# Editing a minibinder against a DUF1508 domain-containing protein

The binder covers a surface of its target, a DUF1508 domain-containing protein from Gammaproteobacteria, made up mainly of a lysine-rich helix, the loop leading into it, a second loop and the C-terminal tail. The binder itself has 82 residues, arranged as an extended N-terminal segment and four helices.

Target sequence: MFEIYKDRSGKSRFRLRARNGEIICASQGYVSRSGCMKGIKSLAKNSASKDSFDAKQNRAGKWSFNVRAANNKVIATSQSYADKASMNRGIKSIMTNAPKLKIK

Starting binder: EERETELTFGDFDRMVNLAIDRLAERNGMSDEERRAARALHDAMGDADAGRRAFRRLSPRQRRFFDELERLLEEAYEEIAAQ

Co-folded model of the target and the binder:
């Protein structure tokens, strides 16, 4: 389920939340709420392809991923996961749920 | 009770266009000004381009977009309340 919220600088961001309350990924800051909704549309379109996800491991050994648009711009970034399996479940959750535009 | 609003991408696009048209009529905007407003709104859907475009808004354009966002927020809340 997508939530739109204002960040500390007043920009609009979206985040995808799992049923257990965990945040799966969050977007960059948009200047307007309607622009943020277009960002959700872009996420839904690109999340249909696993090629849109790029996974990485940071210096602390934690895993995260980005979801990219066709022009390689990052649409959303995941939380840090303790292991790759948890990250992969997050990716699959996005691929299943993001094609449906549901906003609180 | 949790209320989820489900919008198709087409429904969202129609809602935005209707809001732009209504505000344009209220403000006496020409067809060229309406097209420019739509193009500018489309740019807001790209975080980087939107930030660049937002910094260049005239005071009139800024007031227009503030009002547009208010109308869209109200429309969304009305749909969510159903």
């Amino acid at each position: 389920m997508f939530e739109i919220y204002k960040d500390r600088s007043g920009k609009s961001r979206f985040r995808l939340r799992a049923r257990n309350g965990e945040i799966i990924c969050a977007s960059q800051g948009y200047v307007s709420r309607s622009g943020c909704m277009k960002g959700i549309k872009s996420l839904a379109k690109n999340s249909a392809s696993k090629d849109s996800f790029d996974a990485k491991q940071n210096r602390a050994g934690k895993w995260s991923f980005n979801v990219r648009a066709a022009n390689n711009k990052v649409i959303a970034t995941s939380q840090s996961y303790a292991d790759k399996a948890s990250m992969n479940r997050g990716i699959k959750s996005i691929m299943t749920n993001a094609p449906k535009l549901k906003i609180k | 009770e949790e209320r989820e609003t489900e919008l198709t991408f087409g429904d969202f696009d129609r809602m935005v266009n209707l809001a732009i048209d209504r505000l344009a009529e209220r403000n006496g905007m020409s067809d060229e000004e309406r097209r420019a407003a739509r193009a500018l709104h489309d740019a807001m859907g790209d975080a980087d381009a939107g930030r660049r475009a937002f910094r260049r808004l005239s005071p009139r354009q800024r007031r227009f977009f503030d009002e547009l966002e208010r109308l869209l927020e109200e429309a969304y809340e009305e749909i969510a309340a159903q």

All structures here, and every verdict on whether an edit helps binding, hurts it or leaves it alone, are computed rather than measured. Each mutant is made from and compared with the current lead, the best design so far.

## The start of the target's helix

The first mutant changes E to D at position 69, and predicted affinity falls. In the starting design, E69 on the binder's fourth helix rests against target S32 and hydrogen bonds to S34 and to the backbone of R33 and S34. The model cannot reliably place the aspartate version. The charge is unchanged, so the shorter side chain probably fails to reach the backbone amides exposed where the target's helix begins.

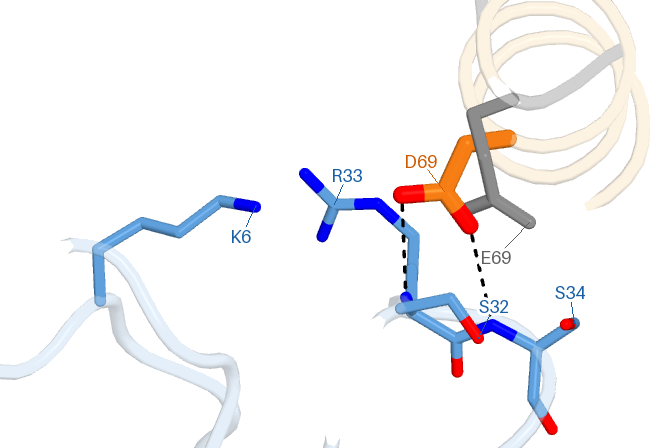
E to D at position 69, with the old side chain in gray, the new one in orange, and target K6, S32, R33 and S34 in blue. Each close-up shows one of several predicted models, with close polar atoms joined by dashes; the discussion ignores those that don't recur across predictions.

Changing F to W at position 12 gives a predicted loss. F12, on the binder's first helix, lies against target S34 and M37. With tryptophan, no dependable bound arrangement emerges, suggesting that the larger ring fits poorly.

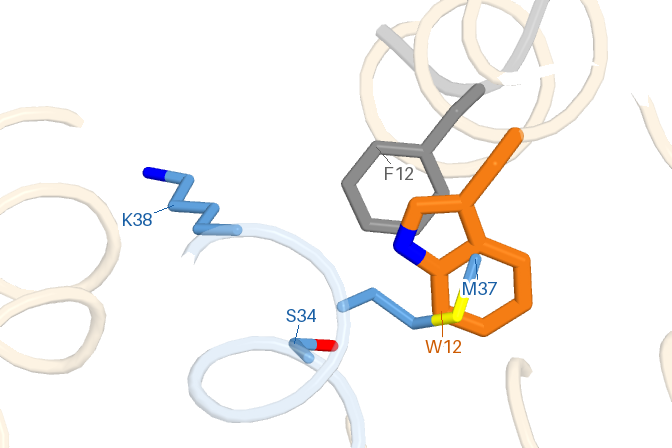
F to W at position 12, beside target S34, M37 and K38.

## The target's tail and loops

The next mutant pairs E to S at position 1 with T to V at position 5, for a large predicted gain. Binder E1 has no lasting contact, while S1 grazes target K104. Binder V5 keeps the backbone hydrogen bond that T5 makes with target I103, and valine may suit this strand-like pairing. Elsewhere, binder F9 gains contact with target K45, while binder E2 loses its salt bridge to K104 and binder H41 its packing against K38. Neither edit can be credited alone, and both enter the current lead.

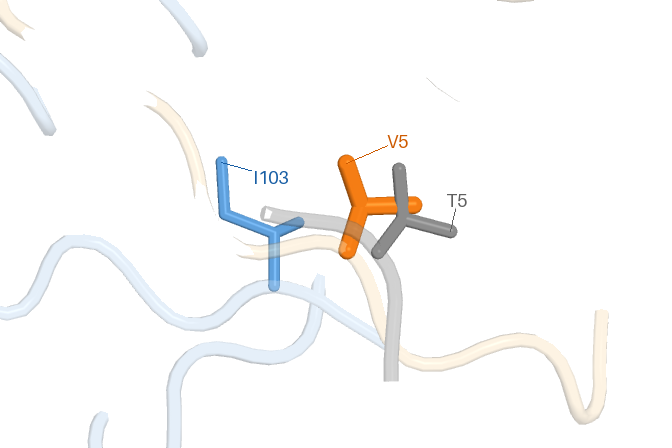
T to V at position 5, alongside target I103.

With D to S at position 46 and A to G at position 47, the design is far less likely to bind, by the model. In the current lead, D46 forms a salt bridge with target K73, and A47, at the start of the third helix, touches target Y30. The mutant's placement is uncertain. Removing the charge, removing the methyl group or loosening the helix with glycine could each contribute.

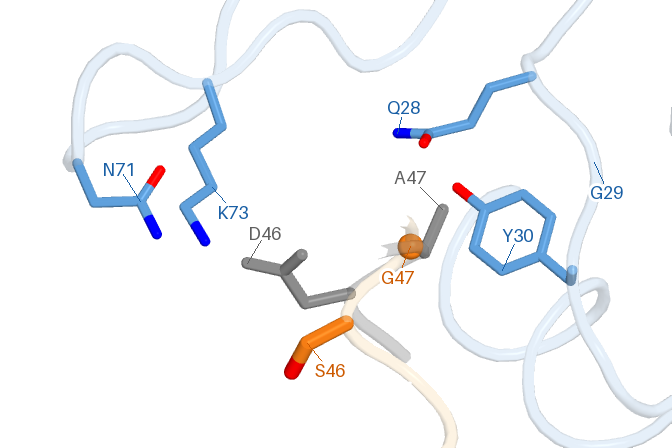
D to S at position 46 and A to G at position 47, near target Q28, G29, Y30, N71 and K73.

## Along the face of the target's helix

Predicted affinity rises sharply with V to S at position 16. On the binder's first helix, V16 has no persistent partner, whereas S16 just reaches target K38. Binder H41 also trades its packing against target S34 for K38. A small polar residue may let that lysine settle more comfortably, though these modest shifts hardly explain the size of the gain. S16 is carried forward.

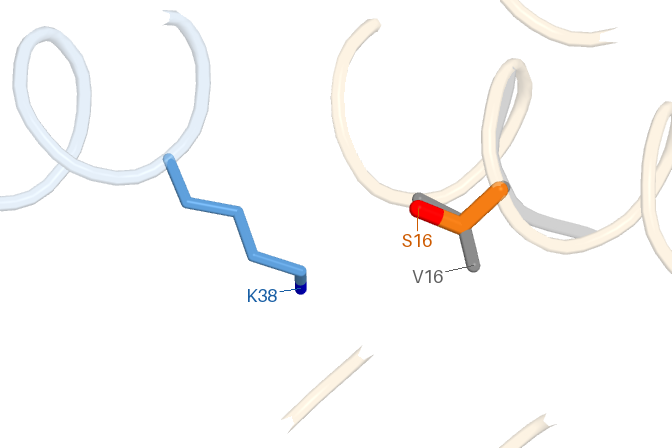
V to S at position 16, next to target K38.

The edit D to R at position 13 is predicted to impair binding severely. Binder D13 makes a salt bridge with target K41, and with arginine the model finds no convincing complex. The likely cause is that an attraction becomes a repulsion between positive charges.

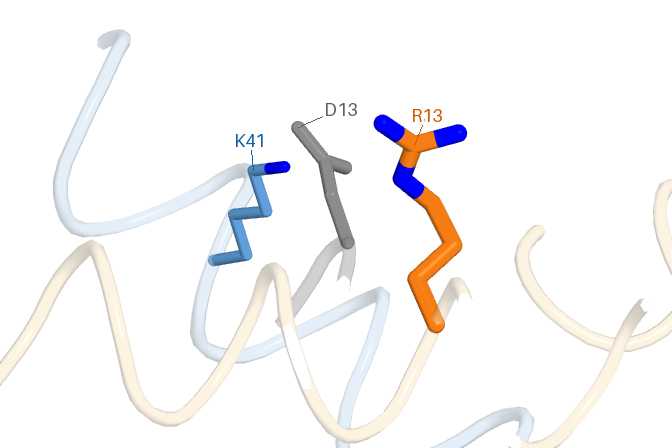
D to R at position 13, facing target K41.

Back at the neighboring ring, F to N at position 12 brings a large predicted loss. In the current lead, F12 nestles against target M37, K41 and L101, while the asparagine mutant cannot be placed with confidence. A small amide is a poor substitute for a nonpolar ring. Together with the tryptophan result, this suggests a site sensitive to both size and hydrophobicity.

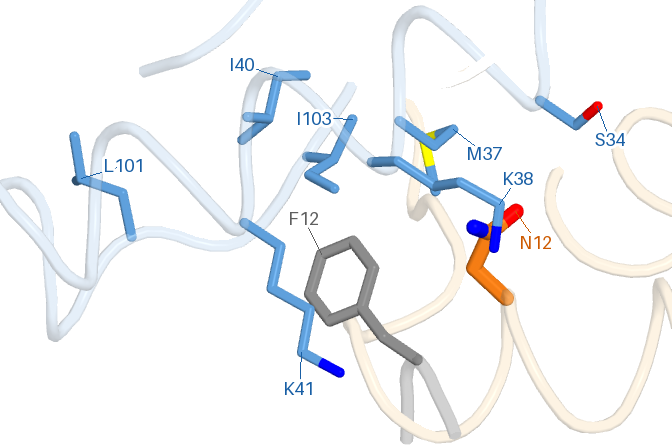
F to N at position 12, among target residues including M37, K41 and L101.

Combining R to K at position 52 with Y to R at position 76 makes a mutant that is inferior by the score. Neither residue at position 52 holds a contact. Binder Y76 leans on target M37, whereas R76 sits near the like-charged target R33, and binder L7 loses its packing against target I103. Position 76 is the likelier cause, but it is not tested alone.

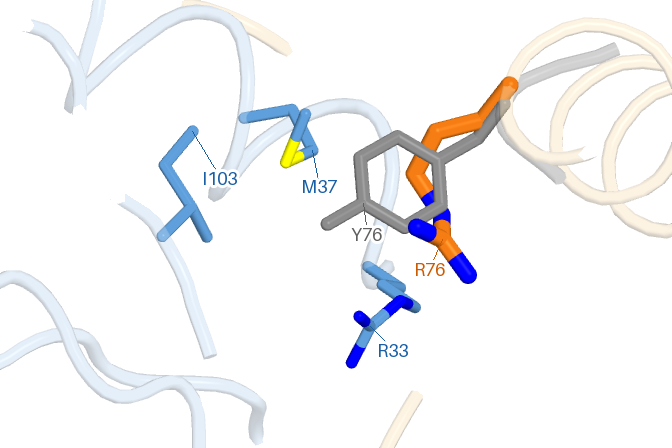
Y to R at position 76, with target R33, M37 and I103.

One helical turn away, L to Y at position 72 is predicted to improve binding. Binder L72 touches target S34, and tyrosine keeps that contact while extending to M37. The longer aromatic side chain plausibly covers more of the nonpolar methionine. Y72 joins the current lead.

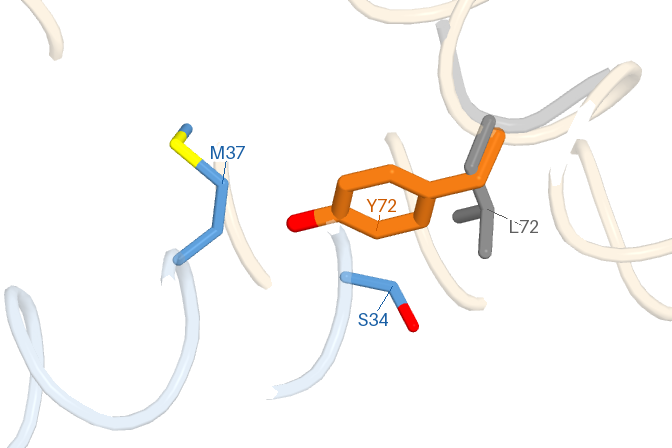
L to Y at position 72, beside target S34 and M37.

When H to F at position 41 accompanies G to P at position 50, predicted affinity falls steeply. H41, on the binder's second helix, lies against target K38. F41 keeps that contact, adds a backbone hydrogen bond to K38 and reaches target S34, while binder E69 gains a hydrogen bond to target S32. However, P50 loses glycine's faint contact with target V31, and binder M44 and R51 also come off V31. Proline may distort the third helix, although the two edits cannot be separated.

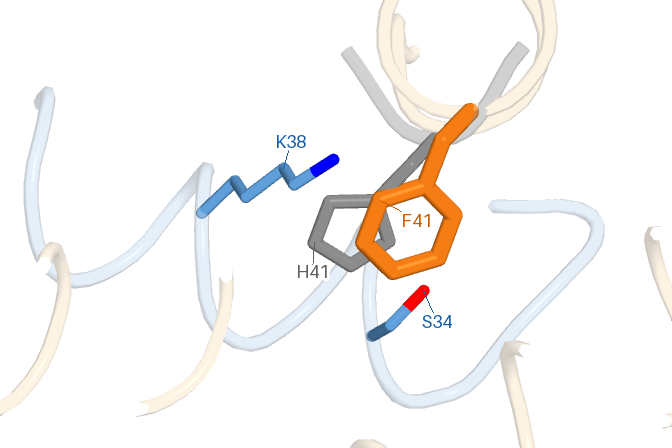
H to F at position 41, with target S34 and K38.

## The rim and the loop around target V31

The edit G to A at position 10 leaves predicted affinity essentially unchanged. Neither residue, on the binder's first helix, steadily engages the target. Alanine generally favors helices, but no benefit shows here, and the current lead keeps glycine.

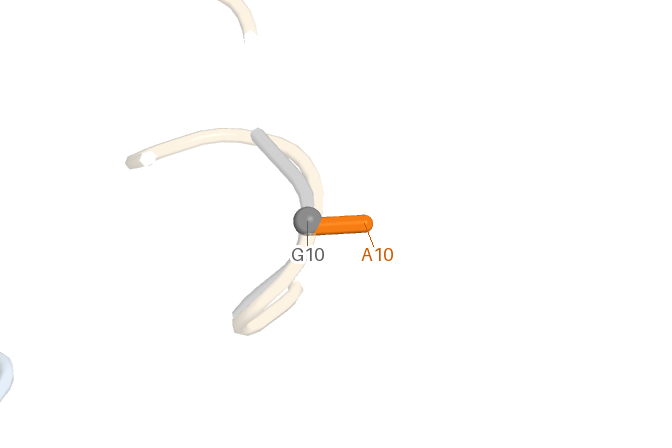
G to A at position 10, with no target residue near enough to draw.

A mutant with E to D at position 2 and F to D at position 54 is about level with the current lead by the score. Either acid at position 2 only brushes target K104. Binder D54 contacts target V31, as F54 does, and hydrogen bonds appear from binder D46 to target N71 and from binder E69 to the backbone of target R33. The ring may be dispensable, or those bonds may offset its removal. Neither edit is kept.

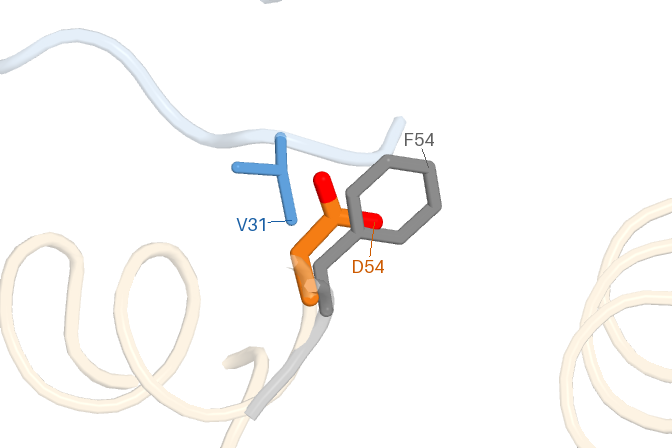
F to D at position 54, against target V31.

Making A to P at position 47 together with R to E at position 51 yields no clear predicted change. Binder P47 retains alanine's contact with target Y30 and adds Q28, and proline is often tolerated at the start of a helix. Binder R51 lies against target K11 and V31 and hydrogen bonds to the backbone of G29. E51 stays on V31 and gives up that bond, but forms a salt bridge with K11. These exchanges may cancel, and the current lead stands.

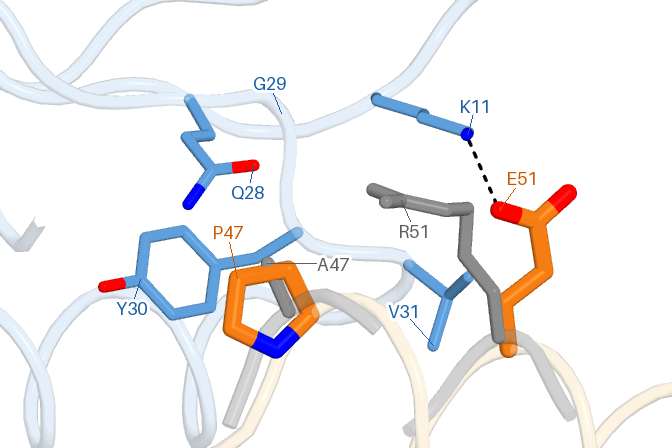
A to P at position 47 and R to E at position 51, with target K11, Q28, G29, Y30 and V31.

After R to Y at position 3, the design is about as likely to bind, by the model. Both residues merely skim target I103 and K104 from the binder's N-terminal segment, which probably explains why their chemistry matters little. The edit is not retained.

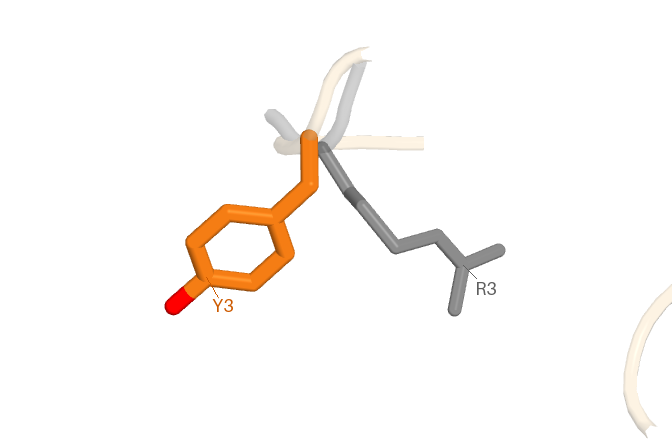
R to Y at position 3, with no target residue close enough to show.

Changing M to L at position 29 is predicted to be neutral. This binder loop position has no stable contact with the target in either form, and methionine stays.

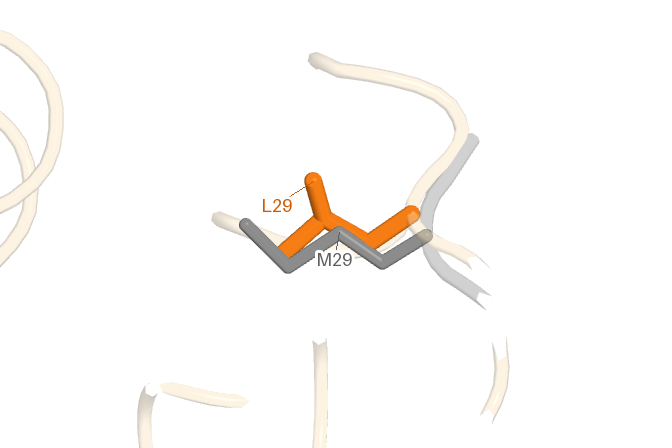
M to L at position 29, with no target residue within drawing range.

The edit G to I at position 45 produces a large predicted loss. G45 ends the binder's second helix, lightly touching target Y30, G35 and K38. Isoleucine presses against K38, but binder M44 leaves target V31 and binder D48 loses its salt bridge with target K73. The branched side chain seems to wedge apart surfaces that glycine allows to meet.

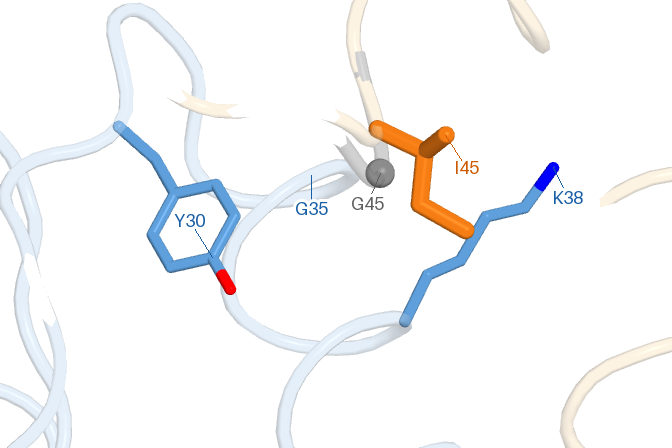
G to I at position 45, among target Y30, G35 and K38.

## The whole interface

The best design carries E to S at position 1, T to V at position 5, V to S at position 16 and L to Y at position 72. It is far superior to the start by the score, and its interface is modelled with confidence.

Final binder: SEREVELTFGDFDRMSNLAIDRLAERNGMSDEERRAARALHDAMGDADAGRRAFRRLSPRQRRFFDELERLYEEAYEEIAAQ

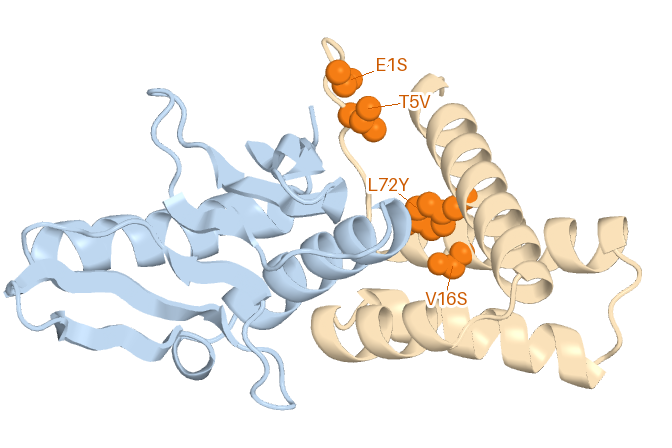
The final complex, with the target in pale blue, the binder in pale orange and the side chains that differ from the start as orange spheres.

The predictions favor a binder that meets this target's positive charges with acids. Binder D13, D42, D48 and E73 pair with target K41, K38, K73 and R33, respectively, though only D13 is tested directly. At the start of the target's helix, binder position 69 does better with glutamate's reach than with aspartate.

They also favor aromatic cover over the target's helix: phenylalanine at binder position 12, tyrosines at 72 and 76 against target M37, and the untested binder F9 near target A44 and L101. Binder V5 and L7 hold the target's tail through backbone hydrogen bonds. Near target K38, small residues fare better, with serine at binder position 16 and glycine at 45.

The changes to avoid, by the model, are a positive charge facing target K41, a larger ring or small polar residue at position 12, and bulk at position 45. Paired edits argue more tentatively against arginine at 76, proline at 50, and trimming positions 46 and 47 together. Binder positions 2, 3, 10, 29, 51 and 54 appear more forgiving, at least for the substitutions and pairings tried.